# Side-chain replacements in a nanobody against an FeS cluster biogenesis domain-containing protein

Target, an FeS cluster biogenesis domain-containing protein: MSADTTTEQITSDGIVLTDAAALKVKALLAAEGREDLTLRVAVQPGGCSGLRYQLFFDDRSLDGDVTKDFNGVGVVTDRMSSPYLGGATIDFVDTIEKQGFTIDNPNAGSSCACGDSFS

Starting nanobody, numbered sequentially along the chain: QVQLVESGGGMVQPGGSLRLSCAASGFIIFASTMHWVRRAPGKGPEWVSTIEGLFGETSYADSVEGRFTISRDNAKNTLYLQMNSLKPEDTALYYCAKHKRGYPDDELAYWGQGTQVTVSS

This is the structural model for those sequences.
Amino acid sequence: MSADTTTEQITSDGIVLTDAAALKVKALLAAEGREDLTLRVAVQPGGCSGLRYQLFFDDRSLDGDVTKDFNGVGVVTDRMSSPYLGGATIDFVDTIEKQGFTIDNPNAGSSCACGDSFS
Amino acid sequence: QVQLVESGGGMVQPGGSLRLSCAASGFIIFASTMHWVRRAPGKGPEWVSTIEGLFGETSYADSVEGRFTISRDNAKNTLYLQMNSLKPEDTALYYCAKHKRGYPDDELAYWGQGTQVTVSS
Repeated sequence: MSADTTTEQITSDGIVLTDAAALKVKALLAAEGREDLTLRVAVQPGGCSGLRYQLFFDDRSLDGDVTKDFNGVGVVTDRMSSPYLGGATIDFVDTIEKQGFTIDNPNAGSSCACGDSFS
Repeated sequence: QVQLVESGGGMVQPGGSLRLSCAASGFIIFASTMHWVRRAPGKGPEWVSTIEGLFGETSYADSVEGRFTISRDNAKNTLYLQMNSLKPEDTALYYCAKHKRGYPDDELAYWGQGTQVTVSS
């Protein structure tokens, strides 16, 4: 990498859901028979810093929701959360040491000194 | 419809271990924020532990940190509380709890019947 080239850039288009995550979400929704649900990503406010991310299934349509489709999985963020999530990637990992959903947010800020928020 | 059934309680001596289970139906436990709450004789409810949503982040009350472990098994749709190094003050009726809807800020609305844990010599 030369000094004139930055390592990969974050997209400004919002959240990305990987194929692995989308496949796992589809499997979960099919198992419950609720393919009508969407996957909501929310940023929970922290004190003076630190954001906590939440990932859950939701049946609501809220004012200002932003929706994006990933292989048939509807992903929804509220308008207040969207700016903090630009370029973030949600993945599903399934290894011996870890099985679960993860989020990699290149725009994440520093943790709050208050210590109440924890991810 | 949502149902929660706790089990695994019993009588143990101080220092003993128990593993509580909470069998869930009517929703996917892996996708839900779930809590363990206990009620000791003559006292109000006390939060014990939480596992949050699809990311699965865990948290614990100070009184149980390092001794209790919350976990879940997606295949069995079951929540667990592994309780080690039990003390007499852990004696209580233990409940698992779920929010009314899937979002974590909603009110807690579903509770099981509870499972009794008694720690005494």

All structures and outcomes described here were predicted computationally, and none was measured in the laboratory.

## 1. I28T

Ile28 in the binder's CDR1 rested against target Glu32 and hydrogen-bonded to it through the backbone. As a result of I28T, predicted affinity was neither clearly gained nor lost, and the starting design was retained. Threonine preserved both interactions, probably because a backbone bond asks little of the side chain.

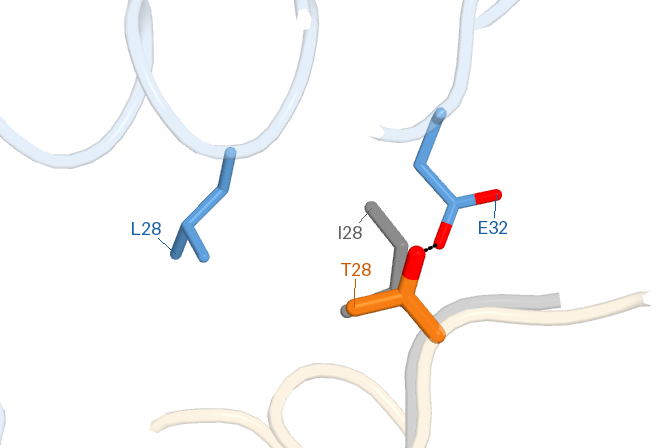
I28T beside target Leu28 and Glu32, with the old side chain in gray, the new one in orange and target residues in blue. Dashes in these pictures mark polar contacts in a single prediction; the discussion ignores those that don't recur across predictions.

## 2. I28V, F30R and L54K

Binder Ile28 touched target Glu32, and binder Phe30 touched target Leu28 and Phe101. In CDR2, Leu54 lay among target Leu55, Phe56, Phe57 and Phe101. The binder was modified through I28V, F30R and L54K, and its predicted affinity fell sharply. No reliable binding arrangement emerged. Two positive charges on a hydrophobic surface were a plausible cause, although the individual effects could not be separated.

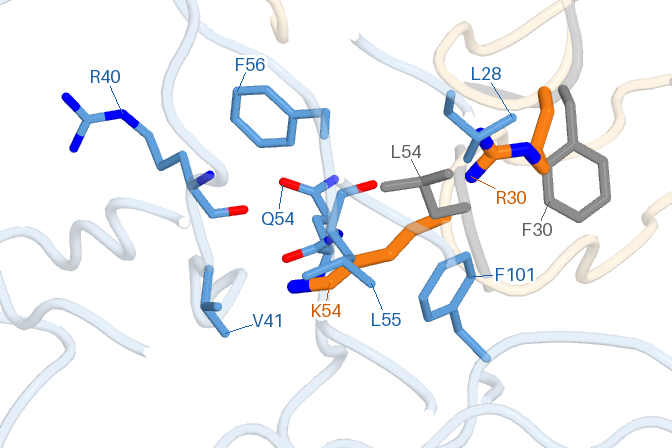
L54K and F30R, superimposed on the earlier design's pose, near target Leu28, Leu55, Phe56 and Phe101.

## 3. G26E, L54H and D105Y

L54H altered the same hydrophobic contact, while G26E in CDR1 and D105Y in CDR3 replaced residues with no consistent target partner. All told, the variant was predicted to bind far more weakly, and it could not be placed confidently. Polar histidine may have suited the leucine's site poorly, but the other replacements could also have contributed.

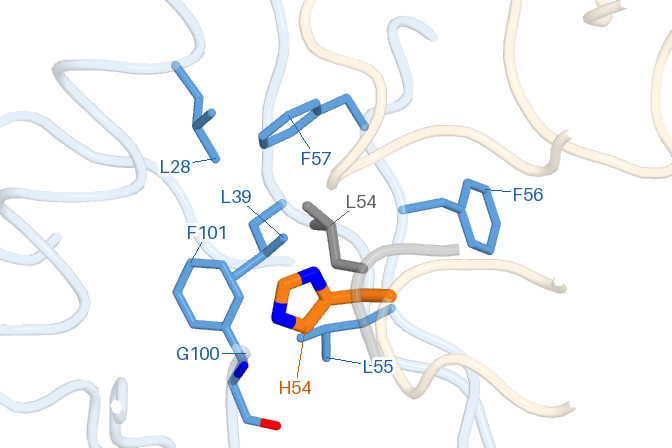
L54H among target Leu55, Phe56, Phe57 and Phe101.

## 4. G53P

Gly53 in CDR2 only grazed target Leu55. As a result of G53P, predicted affinity was gained, and this variant became the best design so far. Proline settled against target Phe56, although the backbone hydrogen bond between binder Leu54 and target Leu55 disappeared. The added nonpolar contact, perhaps with a stiffer loop, apparently outweighed that loss.

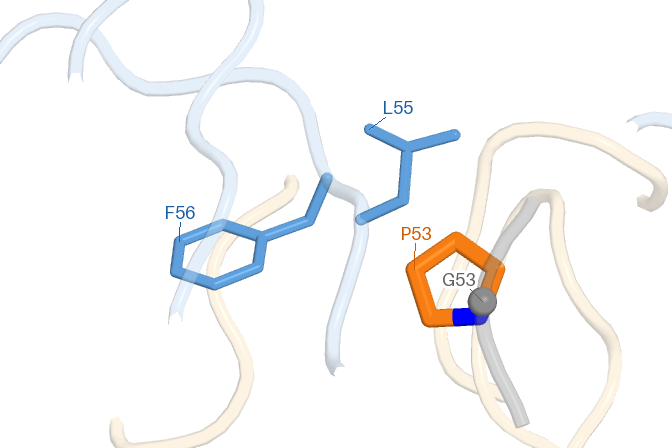
G53P next to target Leu55 and Phe56.

## 5. F30M, A31K and P104L

In CDR1, Phe30 contacted target Leu28, Phe92 and Phe101, while Ala31 met target Phe57. Pro104 in CDR3 touched target Phe56. The binder was altered through F30M, A31K and P104L, and its computed affinity dropped steeply. No dependable complex was obtained. Losing the aromatic ring, crowding the surface with lysine or loosening CDR3 could each have been responsible.

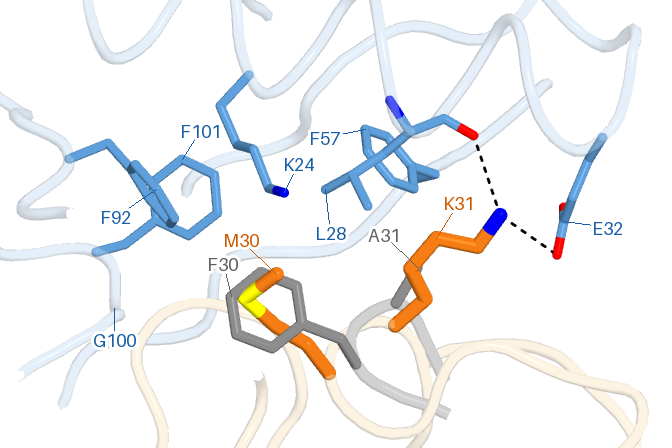
F30M and A31K with target Leu28, Phe57, Phe92 and Phe101.

## 6. F30H, Y103K and D105S

Besides the hydrophobic contact of binder Phe30, these replacements affected two CDR3 residues: Tyr103, which lay against target Phe56 and Arg60, and Asp105, which formed a salt bridge with that arginine. Overall, the variant was expected to bind much more weakly than the best design so far. Its position on the target was uncertain, possibly because two large aromatic contacts had been given to more polar residues at once.

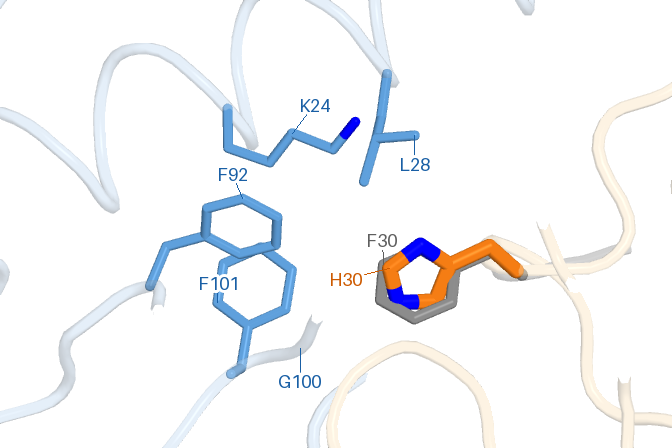
F30H near target Leu28, Phe92 and Phe101.

## 7. D105G

This replacement removed only the binder carboxylate that paired with target Arg60. As a result of D105G, modelled affinity was essentially unchanged, and aspartate was kept. Glycine made no lasting contact. The salt bridge therefore seemed to contribute little, and its loss alone was unlikely to explain variant 6.

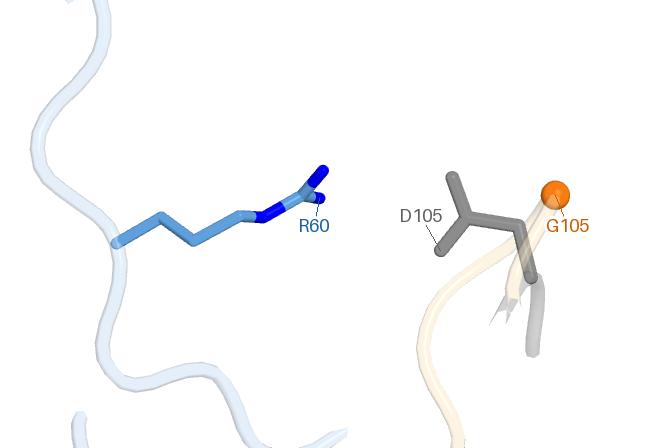
D105G beside target Arg60.

## 8. L54Y

Binder Leu54 nestled against target Leu55, Phe57 and Phe101. It was through L54Y that the binder was modified, and its predicted affinity fell greatly. No trustworthy bound structure resulted. This single replacement showed that the position was sensitive in its own right, presumably because a long, rigid ring with a hydroxyl tip fitted the site badly.

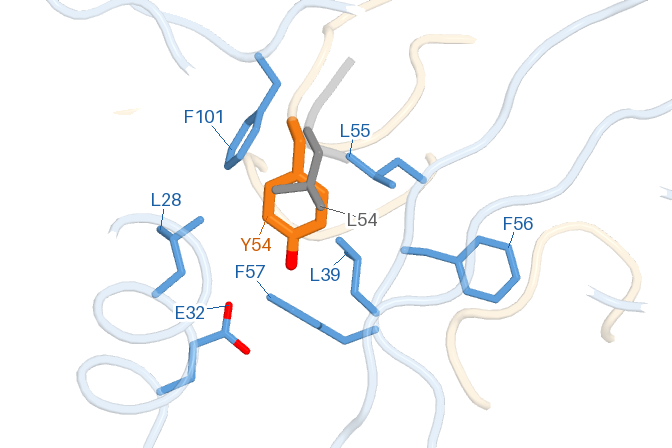
L54Y amid target Leu28, Leu39, Leu55, Phe57 and Phe101.

## 9. L54T

The same binder leucine, with its three hydrophobic partners, was exchanged for the smaller threonine. All told, the L54T variant bound far more weakly in the prediction, with no well-defined placement. Threonine was probably too short and polar to fill the site. Together with L54Y, this suggested a need for both leucine's shape and its nonpolar character.

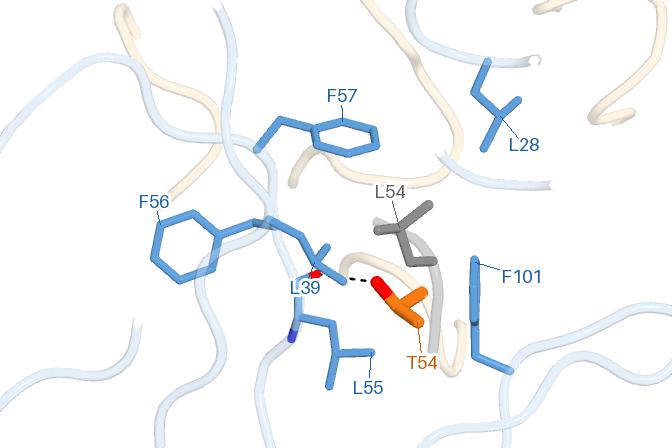
L54T facing target Leu55, Phe56, Phe57 and Phe101.

## 10. E57L

Glu57 in CDR2 made only glancing contact with target Arg52 and Tyr53. Following E57L, predicted affinity was neither appreciably gained nor lost, so the replacement was not carried forward. Leucine did lean on target Tyr53, but this contact may have been too peripheral to matter.

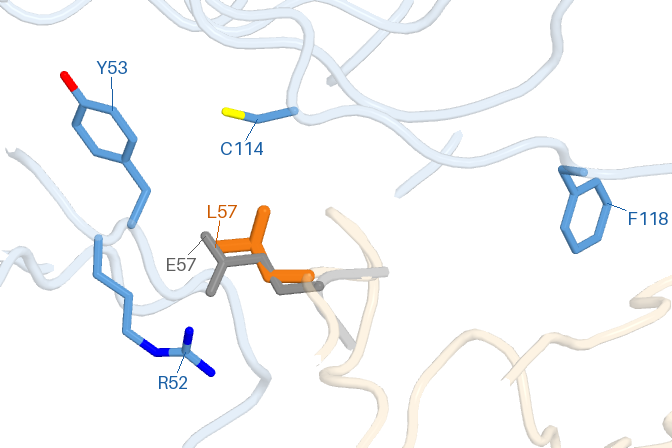
E57L near target Arg52 and Tyr53.

## 11. F27K

Phe27 in CDR1 scarcely reached target Glu32. The binder was changed through F27K, and its computed affinity fell. Lysine found no stable partner. Binder Ile28 and Phe30 lost contact with target Leu28 and Phe92, respectively, while binder Leu54 and Tyr103 picked up target Phe56 and Asp58. The phenylalanine may thus have supported the shape of CDR1, positioning its neighbors for binding.

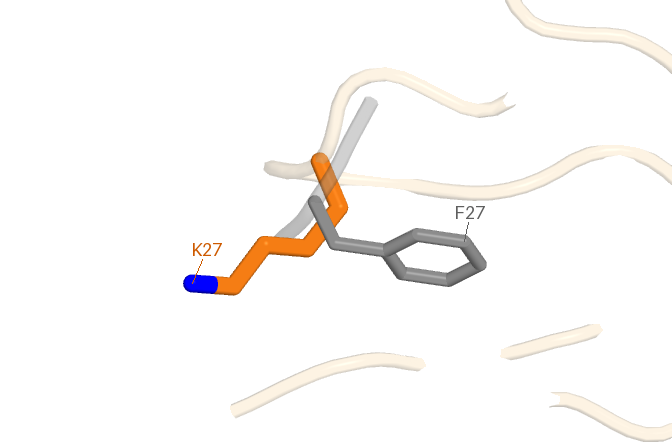
F27K, with the earlier binder superimposed on the new pose and no target residue near enough to draw.

## 12. I28L, F55L and E57K

Binder Ile28 touched target Leu28, Ala31 and Glu32. In CDR2, Phe55 spanned target Tyr53, Gln54, Leu55, Phe101, Thr102 and Ile103, while binder Glu57 skimmed target Arg52 and Tyr53. Taken together, the variant was predicted to bind more strongly, and it became the best design so far.

Binder Leu28 kept the backbone bond to target Glu32 but no longer met Ala31. Binder Leu55 retained target Tyr53, Leu55, Phe101 and Ile103, and binder Lys57 reached target Asp116. The leucines may have fitted their hydrophobic neighbors more comfortably, but no single replacement could be credited.

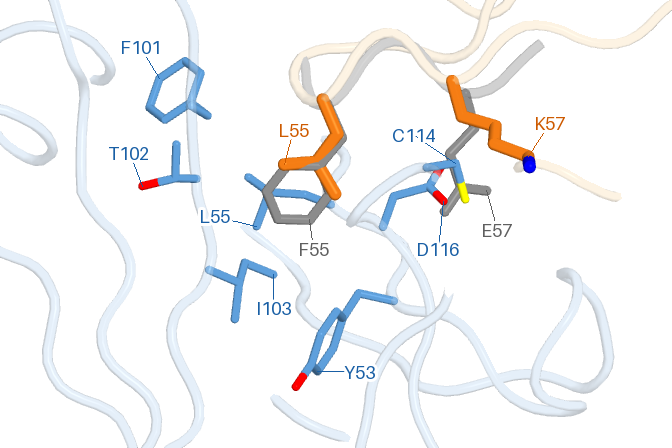
F55L and E57K with target Tyr53, Leu55, Phe101, Ile103 and Asp116.

## 13. F30H, L55V and K57N

Binder Phe30 lay on target Leu28 and Phe101, and binder Leu55 and Lys57 held the contacts just described. As a result of F30H, L55V and K57N, predicted affinity was reduced. Histidine kept both partners, valine no longer reached target Tyr53, and asparagine hydrogen-bonded to that tyrosine's backbone while still touching target Asp116. Poorer hydrophobic burial at binder position 30, 55 or both probably cost more than the new bond returned.

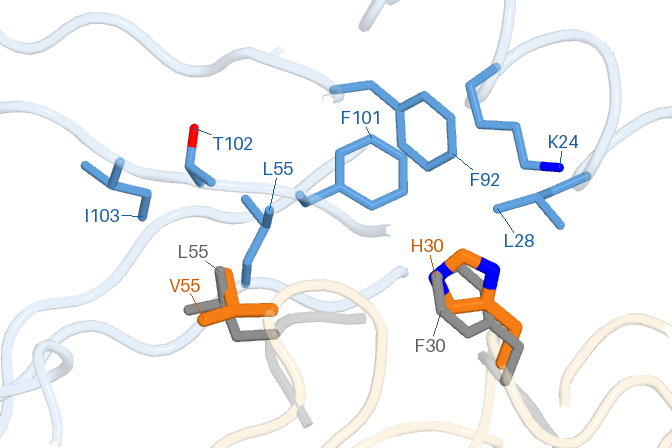
L55V and F30H against target Leu28, Leu55, Phe101 and Ile103.

## 14. G102Y

Gly102 in CDR3 lay just within reach of target Phe56 and Phe57. It was through G102Y that the binder was modified, and its predicted affinity rose, making this the best design so far. Tyrosine pressed against target Glu32, Arg34, Leu37 and Phe57 and hydrogen-bonded to Glu32. A ring with a polar tip appeared well matched to this largely unoccupied patch of charged and nonpolar residues.

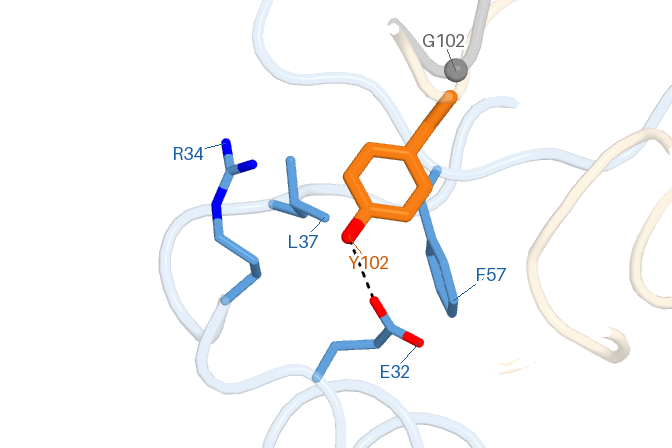
G102Y among target Glu32, Arg34, Leu37 and Phe57.

## 15. K57G

Binder Lys57 now sat near target Arg52, another positive charge. On balance, the K57G variant was expected to bind about as well, and lysine stayed. Glycine only brushed target Arg52 and Asp116. Any relief of repulsion seemed minor, in keeping with the tolerance seen for E57L.

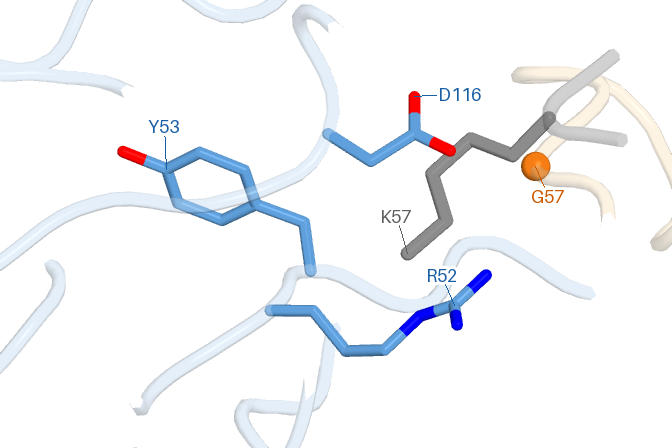
K57G near target Arg52, Tyr53 and Asp116.

## 16. P53L

Binder Pro53 rested on target Phe56. As a result of P53L, much of the predicted affinity was lost. Leucine still touched target Phe56, binder Leu28 gained contact with target Ala31, and binder Asn74 formed a hydrogen bond to target Gln99. The contacts did not explain the decline. Since proline outperformed both glycine and leucine, its constraint on the backbone may have been what counted.

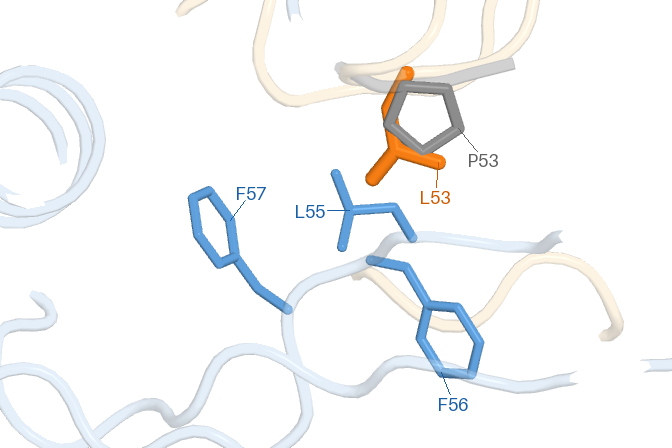
P53L alongside target Leu55, Phe56 and Phe57.

## 17. L28F

Binder Leu28 met the target helix at Leu28 and Glu32. The binder was modified through L28F, and its modelled affinity declined. Phenylalanine kept the contact and backbone bond with target Glu32 but traded target Leu28 for Ala31. The ring was probably too bulky for a site that had accepted isoleucine, threonine and leucine.

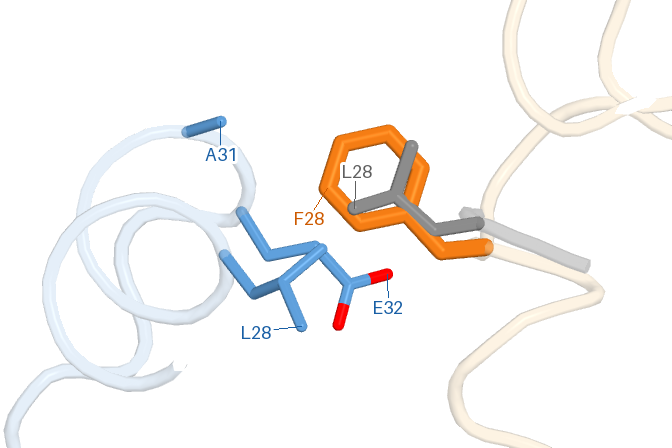
L28F beside target Leu28, Ala31 and Glu32.

## 18. L54Y

This replacement was repeated in the best design so far, where binder Leu54 contacted target Leu55, Phe56, Phe57 and Phe101. All told, the variant was again predicted to bind far more weakly. Tyrosine kept those partners and added target Leu28 and Leu39, while binder Phe30 lost target Phe92. The extra contacts likely reflected crowding of a site that leucine already filled.

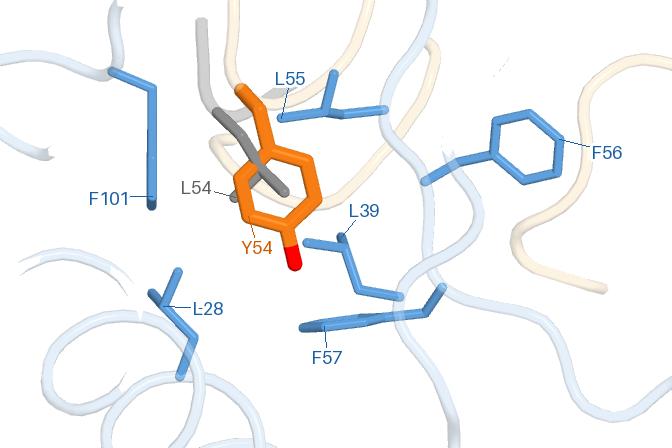
L54Y surrounded by target Leu28, Leu39, Leu55, Phe56, Phe57 and Phe101.

## 19. K57D, Y103K and P104Y

Binder Lys57 lay near target Arg52. In CDR3, Tyr103 covered target Phe56, Asp58 and Arg60, and Pro104 also touched target Phe56. As a result of K57D, Y103K and P104Y, computed affinity decreased. Aspartate merely grazed target Tyr53, neither new CDR3 residue held a consistent contact, and binder Phe30 parted from target Phe92. Given the tolerance of position 57, the lost CDR3 packing was the likelier cause, although neither CDR3 replacement was tested alone.

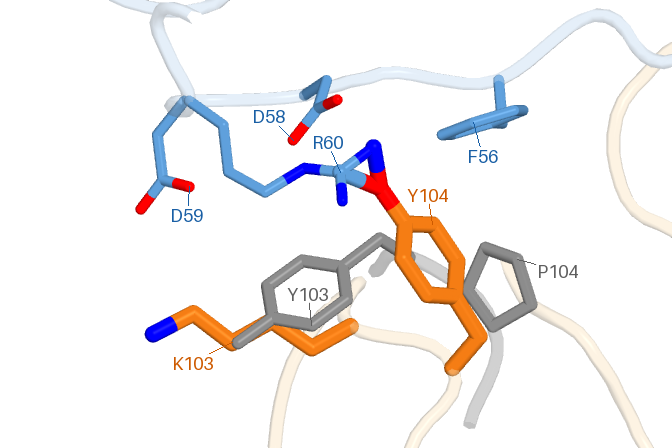
Y103K and P104Y near target Phe56, Asp58, Asp59 and Arg60, with the earlier binder superimposed on the new pose.

## The best design and what the target favored

Variant 14 was the best overall. It carried I28L, G53P, F55L, E57K and G102Y, had a confidently modelled interface, and was predicted to bind far more strongly than the starting nanobody.

Final sequence: QVQLVESGGGMVQPGGSLRLSCAASGFLIFASTMHWVRRAPGKGPEWVSTIEPLLGKTSYADSVEGRFTISRDNAKNTLYLQMNSLKPEDTALYYCAKHKRYYPDDELAYWGQGTQVTVSS

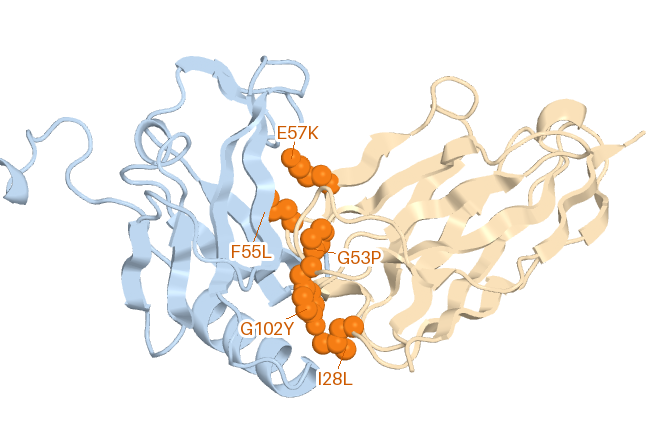
The whole final complex, with the target in pale blue, the binder in pale orange and side chains that differ from the start as orange spheres.

The predictions favored closely fitted hydrophobic side chains over the target strands bearing Leu55, Phe56, Phe57 and Phe101. In CDR2, this meant proline at 53 and leucine at 54, with leucine at 55 supported only as part of a combined change. In CDR1, they favored a medium-sized residue at 28, with its backbone bonded to target Glu32, and a supporting phenylalanine at 27. In CDR3, tyrosine at 102 joined hydrophobic packing to a hydrogen bond.

Binder Phe30, Ala31, Tyr103 and Pro104 also appeared worth keeping, although they were only replaced in combinations. Binder Glu52 formed a salt bridge with target Arg52 but was never varied, whereas positions 57 and 105 tolerated change. The predictions disfavored larger or more polar residues at 54, leucine in place of Pro53, a bulky ring at 28, and combinations that put charged or polar side chains on the hydrophobic face.